# Editing a minibinder against a type III secretion chaperone

The target is a type III secretion system chaperone from Pseudomonadota.

Target sequence: MDVHTLISLFGERSGVPLALSDAGTLALQFADGVVLNLENAEQDGALHLYVVVGEDPHEDDARLLAYSAMLQANVFCHETAGGTLGLDDSTGDLMLTRRIDLAVADVEYLSEAIEMLVAAAGQWKTRLSAPMEAEDSVPMRAIEPSEQSQFSLRA

Starting minibinder: SPRERVAEIVAEMRKRDPDVKVTIEDEEIDGEPVVVATFEDEDGNEIEAIVDEDGNIQYILPKKN

Co-folded model of the target and the binder:
Amino acid sequence: MDVHTLISLFGERSGVPLALSDAGTLALQFADGVVLNLENAEQDGALHLYVVVGEDPHEDDARLLAYSAMLQANVFCHETAGGTLGLDDSTGDLMLTRRIDLAVADVEYLSEAIEMLVAAAGQWKTRLSAPMEAEDSVPMRAIEPSEQSQFSLRA
Amino acid sequence: SPRERVAEIVAEMRKRDPDVKVTIEDEEIDGEPVVVATFEDEDGNEIEAIVDEDGNIQYILPKKN
């Protein structure tokens, strides 16, 4: 599907007149504070979704723990909602990214992908913001369920 | 310009919800001037559109109960 049509249809469903900027970008902040970024890559048949989930740690041991967790999760997209965890070295941002294949995507596909990615990003933001040595065994029950990250706006 | 872009967003929002309440403010975020439009519907759901001088757009979506 044409990327601009896909974004417009998602906006109709969400009650917001969504369109990519002239630079081919758009940002959506959800109620839980997760900021989803959308970027046009139609030249590659794609729409890129990404969320900044943390900062590159300063201490070498903390970096090793964070990178090990991210690399392990990337194996078969474990807990990444079909996305990939990575580092943007130019900014020092830790990111969860997902490529949307425009050849197969419709508004239902995009809506589900966003919901899942935002939920996973919320969990990773919590995991990566905690002291890695002190928080490795902390139960996840202190994190709000992902239902508050729903993108269902009034239509 | 950011204000022109916001005016377009406002026009589109009014087509979708003619009763929407709109507030437009000039603000500064991290030293960068932005224009912020706030839209409130009859149910009290609030959406913000933030447009910077480069034309980047961020929407702040309402809380879901």

All structures here are models, and the effects on binding are estimates drawn from them that no experiment has tested.

## 1. What happens with E12S and P62L?

Predicted affinity drops sharply, and the starting design remains the running best. The binder's E12, on its first helix, originally rests against the target's P17, while P62, in the tail after the fourth strand, grazes target A31. The variant cannot be placed reliably on the target. A shorter side chain could cost packing and losing proline could loosen the tail, but the effects cannot be separated.

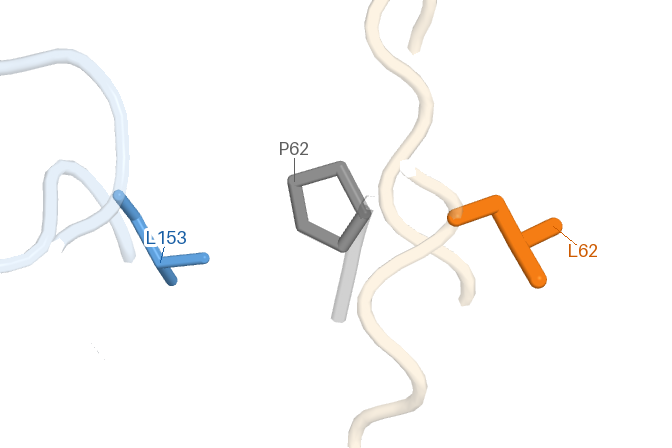
P62L near target L153, with the variant overlaid on the earlier pose, the old side chain gray, the new one orange and target residues blue. Each close-up shows one of several predicted models, with close polar atoms joined by dashes; some don't hold up in repeat predictions, and the text doesn't count them.

## 2. How do E12L, D41E and K64F fare?

They bring a large predicted loss and are dropped. In the running best, binder E12 meets target P17, D41 on the second strand has no lasting target contact, and K64 in the tail only brushes target A31. Leucine and phenylalanine add hydrophobic surface, but no dependable pose emerges to show where it goes or which edit hurts.

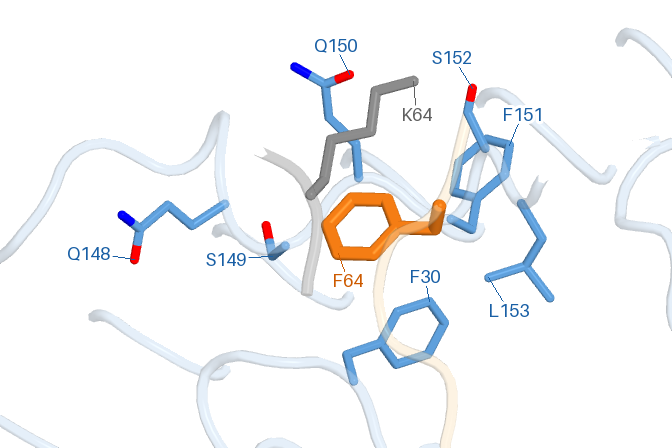
K64F overlaid on the earlier pose, with target F30 and Q148 through L153.

## 3. What about M13L with L61V?

Predicted affinity decreases steeply, so neither edit is kept. The binder's M13 packs from the helix onto target P17. L61, on the fourth strand, forms a backbone hydrogen bond with target Q29 and lays its side chain on F30. Both replacements stay hydrophobic but have less reach, which might matter, though the variant's pose is too uncertain to tell.

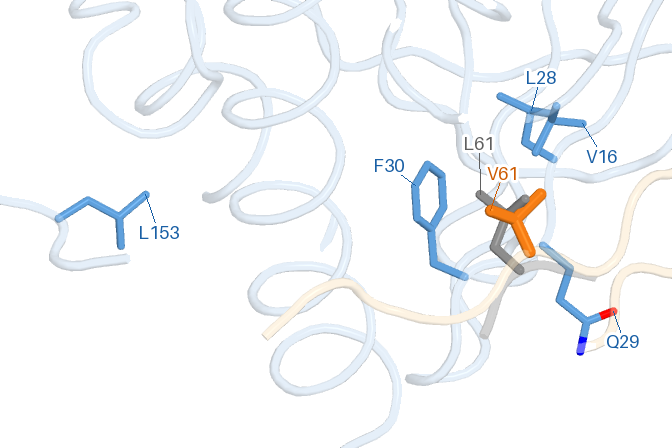
L61V with target V16, L28, Q29, F30 and L153.

## 4. Where do N56L, Y59I and L61V lead?

The result is a large predicted loss, and all three are discarded. They lie on the binder's fourth strand, which pairs with a target strand. N56 only skims target S21 and T25, but Y59 packs against V16, L18, L26 and L28 and hydrogen bonds to the backbone of P17.

Again no reliable pose forms. Isoleucine may be too small to replace that ring, although L61V, shared with the previous round, is also a suspect.

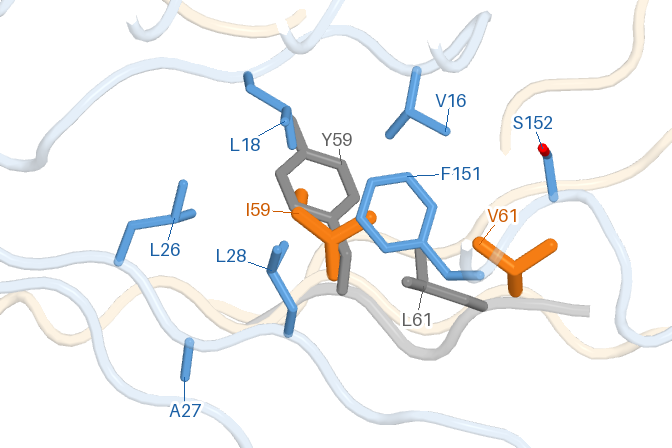
Y59I and L61V with target V16, L18, L26, A27, L28, F151 and S152.

## 5. What does Q58M do?

Predicted affinity increases substantially, and this becomes the running best. On the binder's fourth strand, Q58 packs against target A27 and hydrogen bonds to Q29. Methionine gives up that bond, keeps A27 and reaches V35. A flexible nonpolar chain apparently suits these small hydrophobic neighbors better than an amide does.

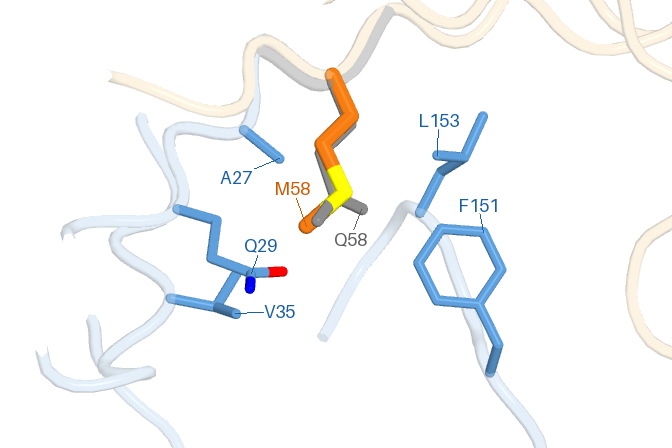
Q58M with target A27, Q29, V35, F151 and L153.

## 6. Does E32R make a difference?

Predicted affinity is essentially unchanged, and the edit is not adopted. Position 32, on the binder's second strand, makes no persistent target contact as either glutamate or arginine. That probably explains why reversing its charge matters so little.

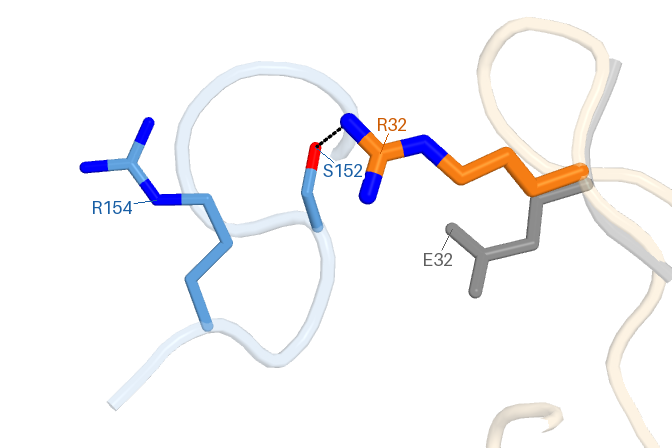
E32R with target S152 and R154.

## 7. How does M13K play out?

It gives a predicted loss, so methionine stays. Lysine preserves the helix's packing on target P17 and adds a hydrogen bond to the backbone of G15. Elsewhere, binder R5 bonds to the target's L20 backbone, I9 meets P17, and R16 forms a salt bridge with target E12.

However, the binder's own E12 leaves P17, and both I57 and Y59 lose target L26. The new contacts seem poor compensation for weaker hydrophobic packing along the strand.

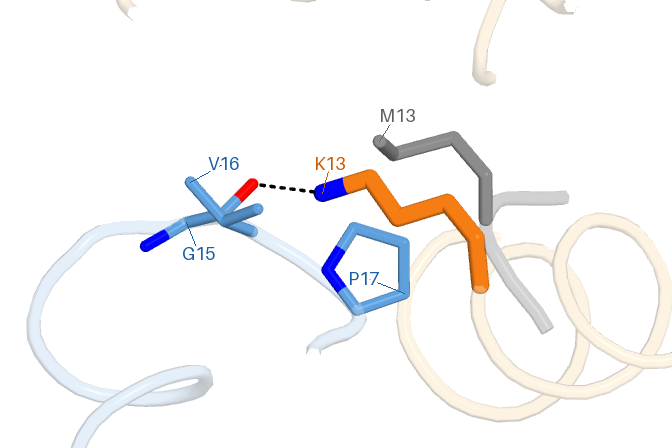
M13K with target G15, V16 and P17.

## 8. What is the effect of D52E?

Predicted affinity falls a long way, and the edit is rejected. Neither aspartate nor the longer glutamate holds a steady target contact from this spot on the binder's third strand. Binder I57 does lose its packing on target S21, but the contacts do not explain a loss this large.

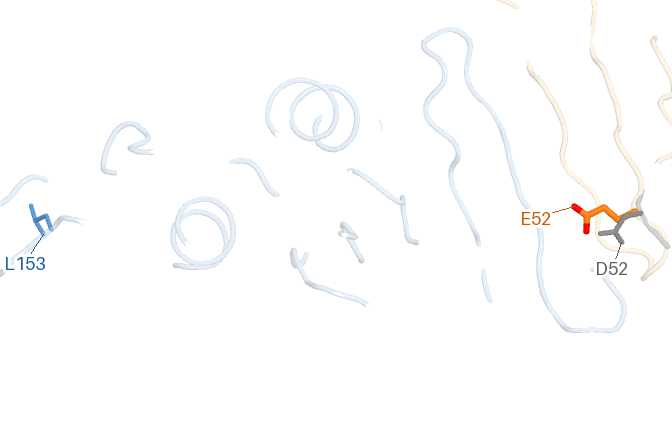
D52E with target L153.

## 9. What comes of I50V, I57L and K63A?

Together they lower predicted affinity and are set aside. Binder position 50, on the third strand, has no stable target contact before or after. Leucine at 57 retains the backbone bond to target A27 and the packing on L26, but loses S21. In the tail, alanine gives up the contact that lysine makes with target A31. Either lost contact could contribute.

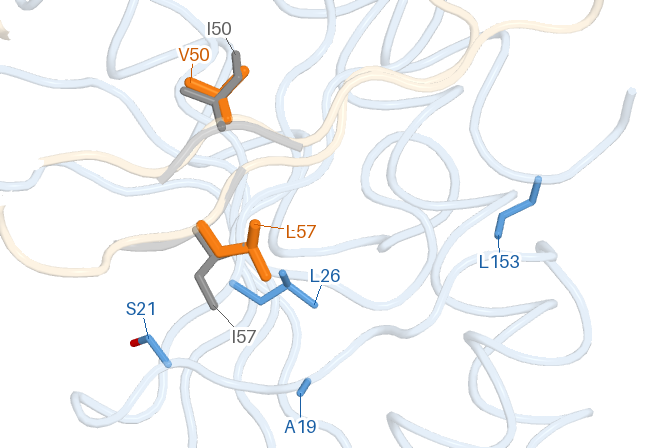
I57L and I50V with target A19, S21, L26 and L153.

## 10. How does the binder respond to E12L and I47D?

There is a large predicted loss, leaving the running best as it is. Leucine at binder position 12 now barely reaches target P17. On the third strand, aspartate still touches target V16, as I47 does, but puts a negative charge against a nonpolar side chain. Binder I57 also slips off target L26. The cost of shielding that carboxylate from water is a plausible cause, though E12L may share responsibility.

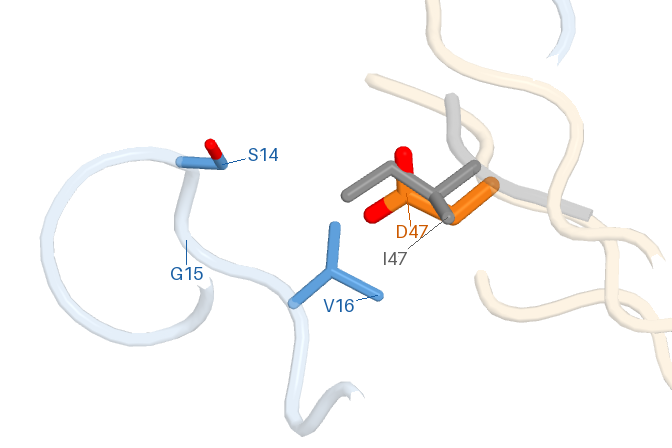
I47D with target S14, G15 and V16.

## 11. What follows from R5Y and I60R?

Predicted affinity decreases, and neither is carried forward. On the binder's helix, R5 grazes target A19 and L20, and tyrosine makes similarly faint contact with L20 and S21. Arginine at 60 keeps isoleucine's packing on target Q29 and adds a hydrogen bond to it. The contacts offer no clear reason for the loss.

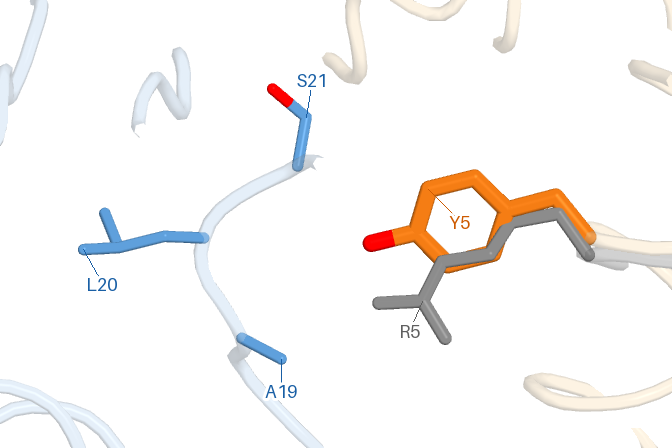
R5Y with target A19, L20 and S21.

## 12. How do I47L and Y59F compare with the running best?

They deliver a predicted gain, and both are kept. Leucine at binder position 47 packs on target V16, just as isoleucine does. Phenylalanine at 59 lacks the hydroxyl that bonds to the target's P17 backbone and packs against that proline instead. It retains V16, L18, L26 and L28, along with the backbone bonds to A27 and Q29, while binder L61 gains packing on Q29.

A fully nonpolar ring plausibly suits this hydrophobic patch, but the gain belongs to the pair.

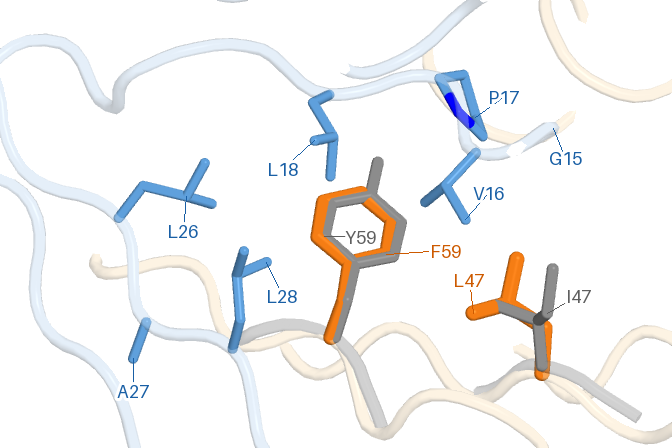
Y59F and I47L with target G15 through L18 and L26 through L28.

## 13. What do E32R and K63P do together?

Predicted affinity holds level, so the round 12 design remains the running best. Binder R32 only brushes target S152, and proline at 63 takes over lysine's packing on target A31. Binder I50 picks up target F151, with no evident net benefit.

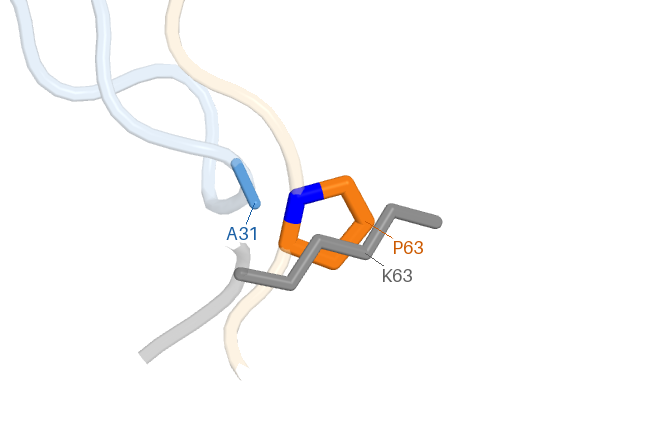
K63P with target A31.

## 14. And R16L alongside E32R and K63P?

Predicted affinity increases, and all three edits enter the running best. On the binder's helix, R16 packs on target E12 and P17 and hydrogen bonds to the backbone at G11 and V16. Leucine forfeits those bonds but packs across target E12, G15, V16 and P17.

Binder R32 has no lasting target contact, P63 rests on A31, and I50 again meets F151. The binder's E12 loses its packing on P17, and I60 loses its packing on Q29. Because the other two edits are neutral in round 13, R16L is the likely source of the gain, probably by fitting the target's largely nonpolar loop more snugly.

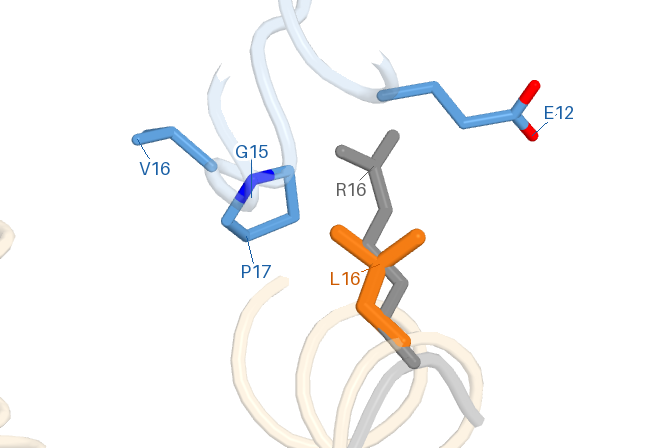
R16L with target E12, G15, V16 and P17, the old binder overlaid on the new pose.

## 15. What is the outcome of I29V, I57T and I60L?

A large predicted loss rules out this combination. Valine on the binder's first strand loses I29's faint touch on target S149, while leucine at 60 packs more fully on target Q29. Threonine at 57 keeps the backbone bond to A27 but no longer packs on S21 or L26.

Binder N56 gains a hydrogen bond to target T25, and E12 returns to P17. Meanwhile, binder R5 loses its bond to the L20 backbone, and L16 leaves target E12 and P17. The smaller, more polar threonine is a reasonable suspect, though it is not tested alone.

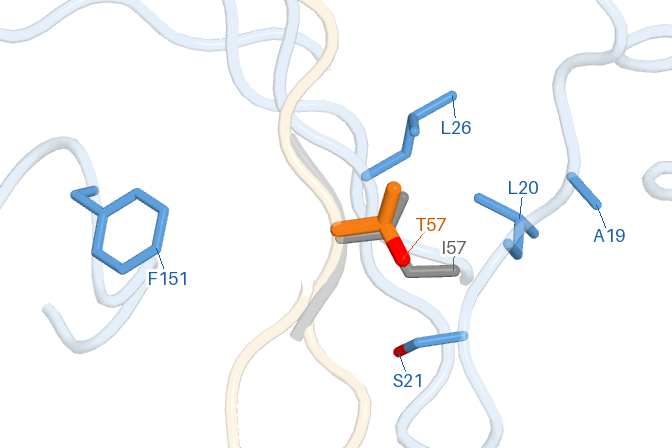
I57T with target A19, L20, S21, L26 and F151.

## 16. What does I50V do on its own?

There is no appreciable change in predicted affinity, and isoleucine stays. The shorter valine loses contact with target F151, while binder I60 regains its packing on target Q29. The F151 contact at this position appears dispensable.

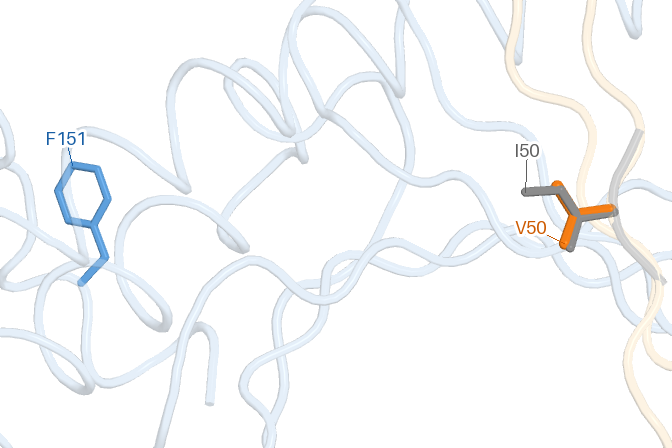
I50V with target F151.

## 17. How about E12G?

Predicted affinity stays about the same, and the edit is not retained. By now the binder's E12 only grazes target P17, and glycine does likewise. Binder R5 loses its hydrogen bond to the target's L20 backbone at no apparent cost. In this design, the glutamate side chain seems to contribute little.

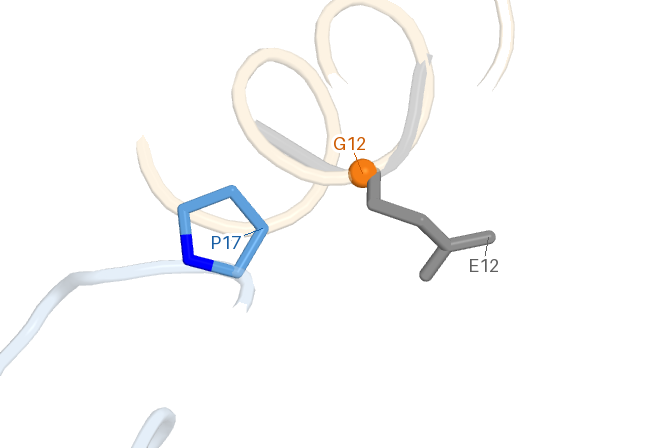
E12G with target P17.

## 18. What happens with D30E and L47R?

Neither a predicted gain nor a loss results, so the running best stands. Binder position 30, in a loop, has no steady target contact in either form. Arginine at 47 keeps leucine's packing on target V16, adds G15 and hydrogen bonds to the S14 backbone. The binder's E12 regains P17, but L16 loses target E12 and G15, and I50 loses F151.

These changes may cancel out. Unlike aspartate, arginine has a long hydrocarbon stem that could cover V16 while holding its charge farther away.

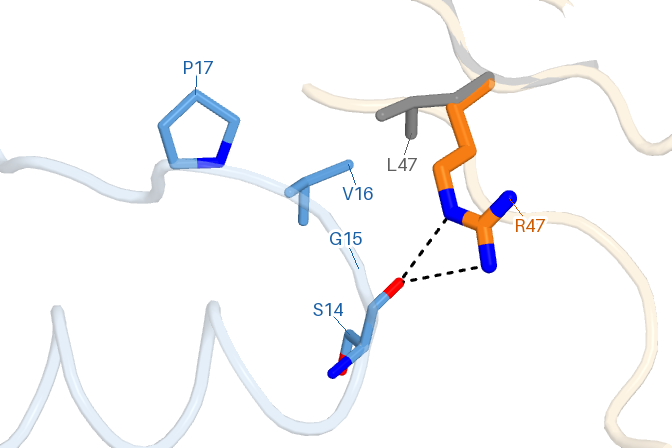
L47R with target S14, G15, V16 and P17.

## What does this target want from a binder?

The best design overall comes from round 14 and carries R16L, E32R, I47L, Q58M, Y59F and K63P. Its interface is modeled with confidence, and its predicted affinity is far above that of the starting design.

Final minibinder: SPRERVAEIVAEMRKLDPDVKVTIEDEEIDGRPVVVATFEDEDGNELEAIVDEDGNIMFILPPKN

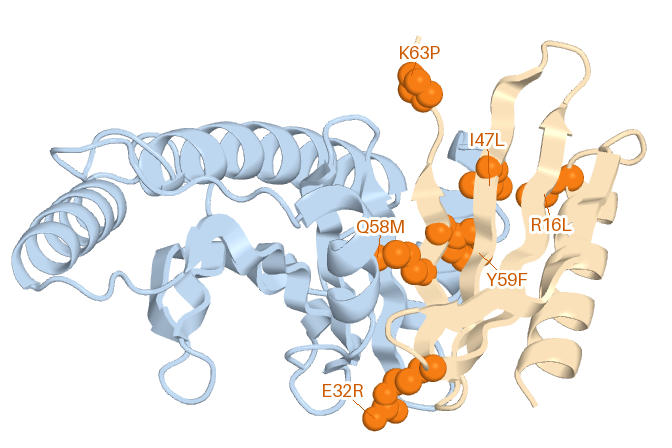
The final complex, with the target pale blue, the binder pale orange and side chains that differ from the start shown as orange spheres.

The predictions favor a binder strand whose backbone, at positions 57, 59 and 61, pairs with target A27 and Q29, and whose side chains are hydrophobic. In the final model, I57 covers target S21 and L26, M58 lies on A27 and F151, and L61 meets V16 and F30. At the center, F59 puts an aromatic ring against V16, P17, L18, L26 and L28. Methionine at 58 gives the clearest predicted gain from a single edit.

Around the target's loop at G15 to P17, the models favor nonpolar packing from binder M13 and L16. Position 47 appears to need enough hydrocarbon to cover V16, whether from leucine, isoleucine or an arginine stem. Binder positions 12, 32, 50 and 63 tolerate at least some edits.

The predictions argue against lysine at 13 and glutamate at 52, where the final design's aspartate packs on target F151. Aspartate at 47, leucine or threonine at 57, isoleucine at 59 and valine at 61 also warrant caution, though each appears only in combination with other edits. Overall, the models favor keeping the strand pairing and close hydrophobic packing over adding side-chain hydrogen bonds.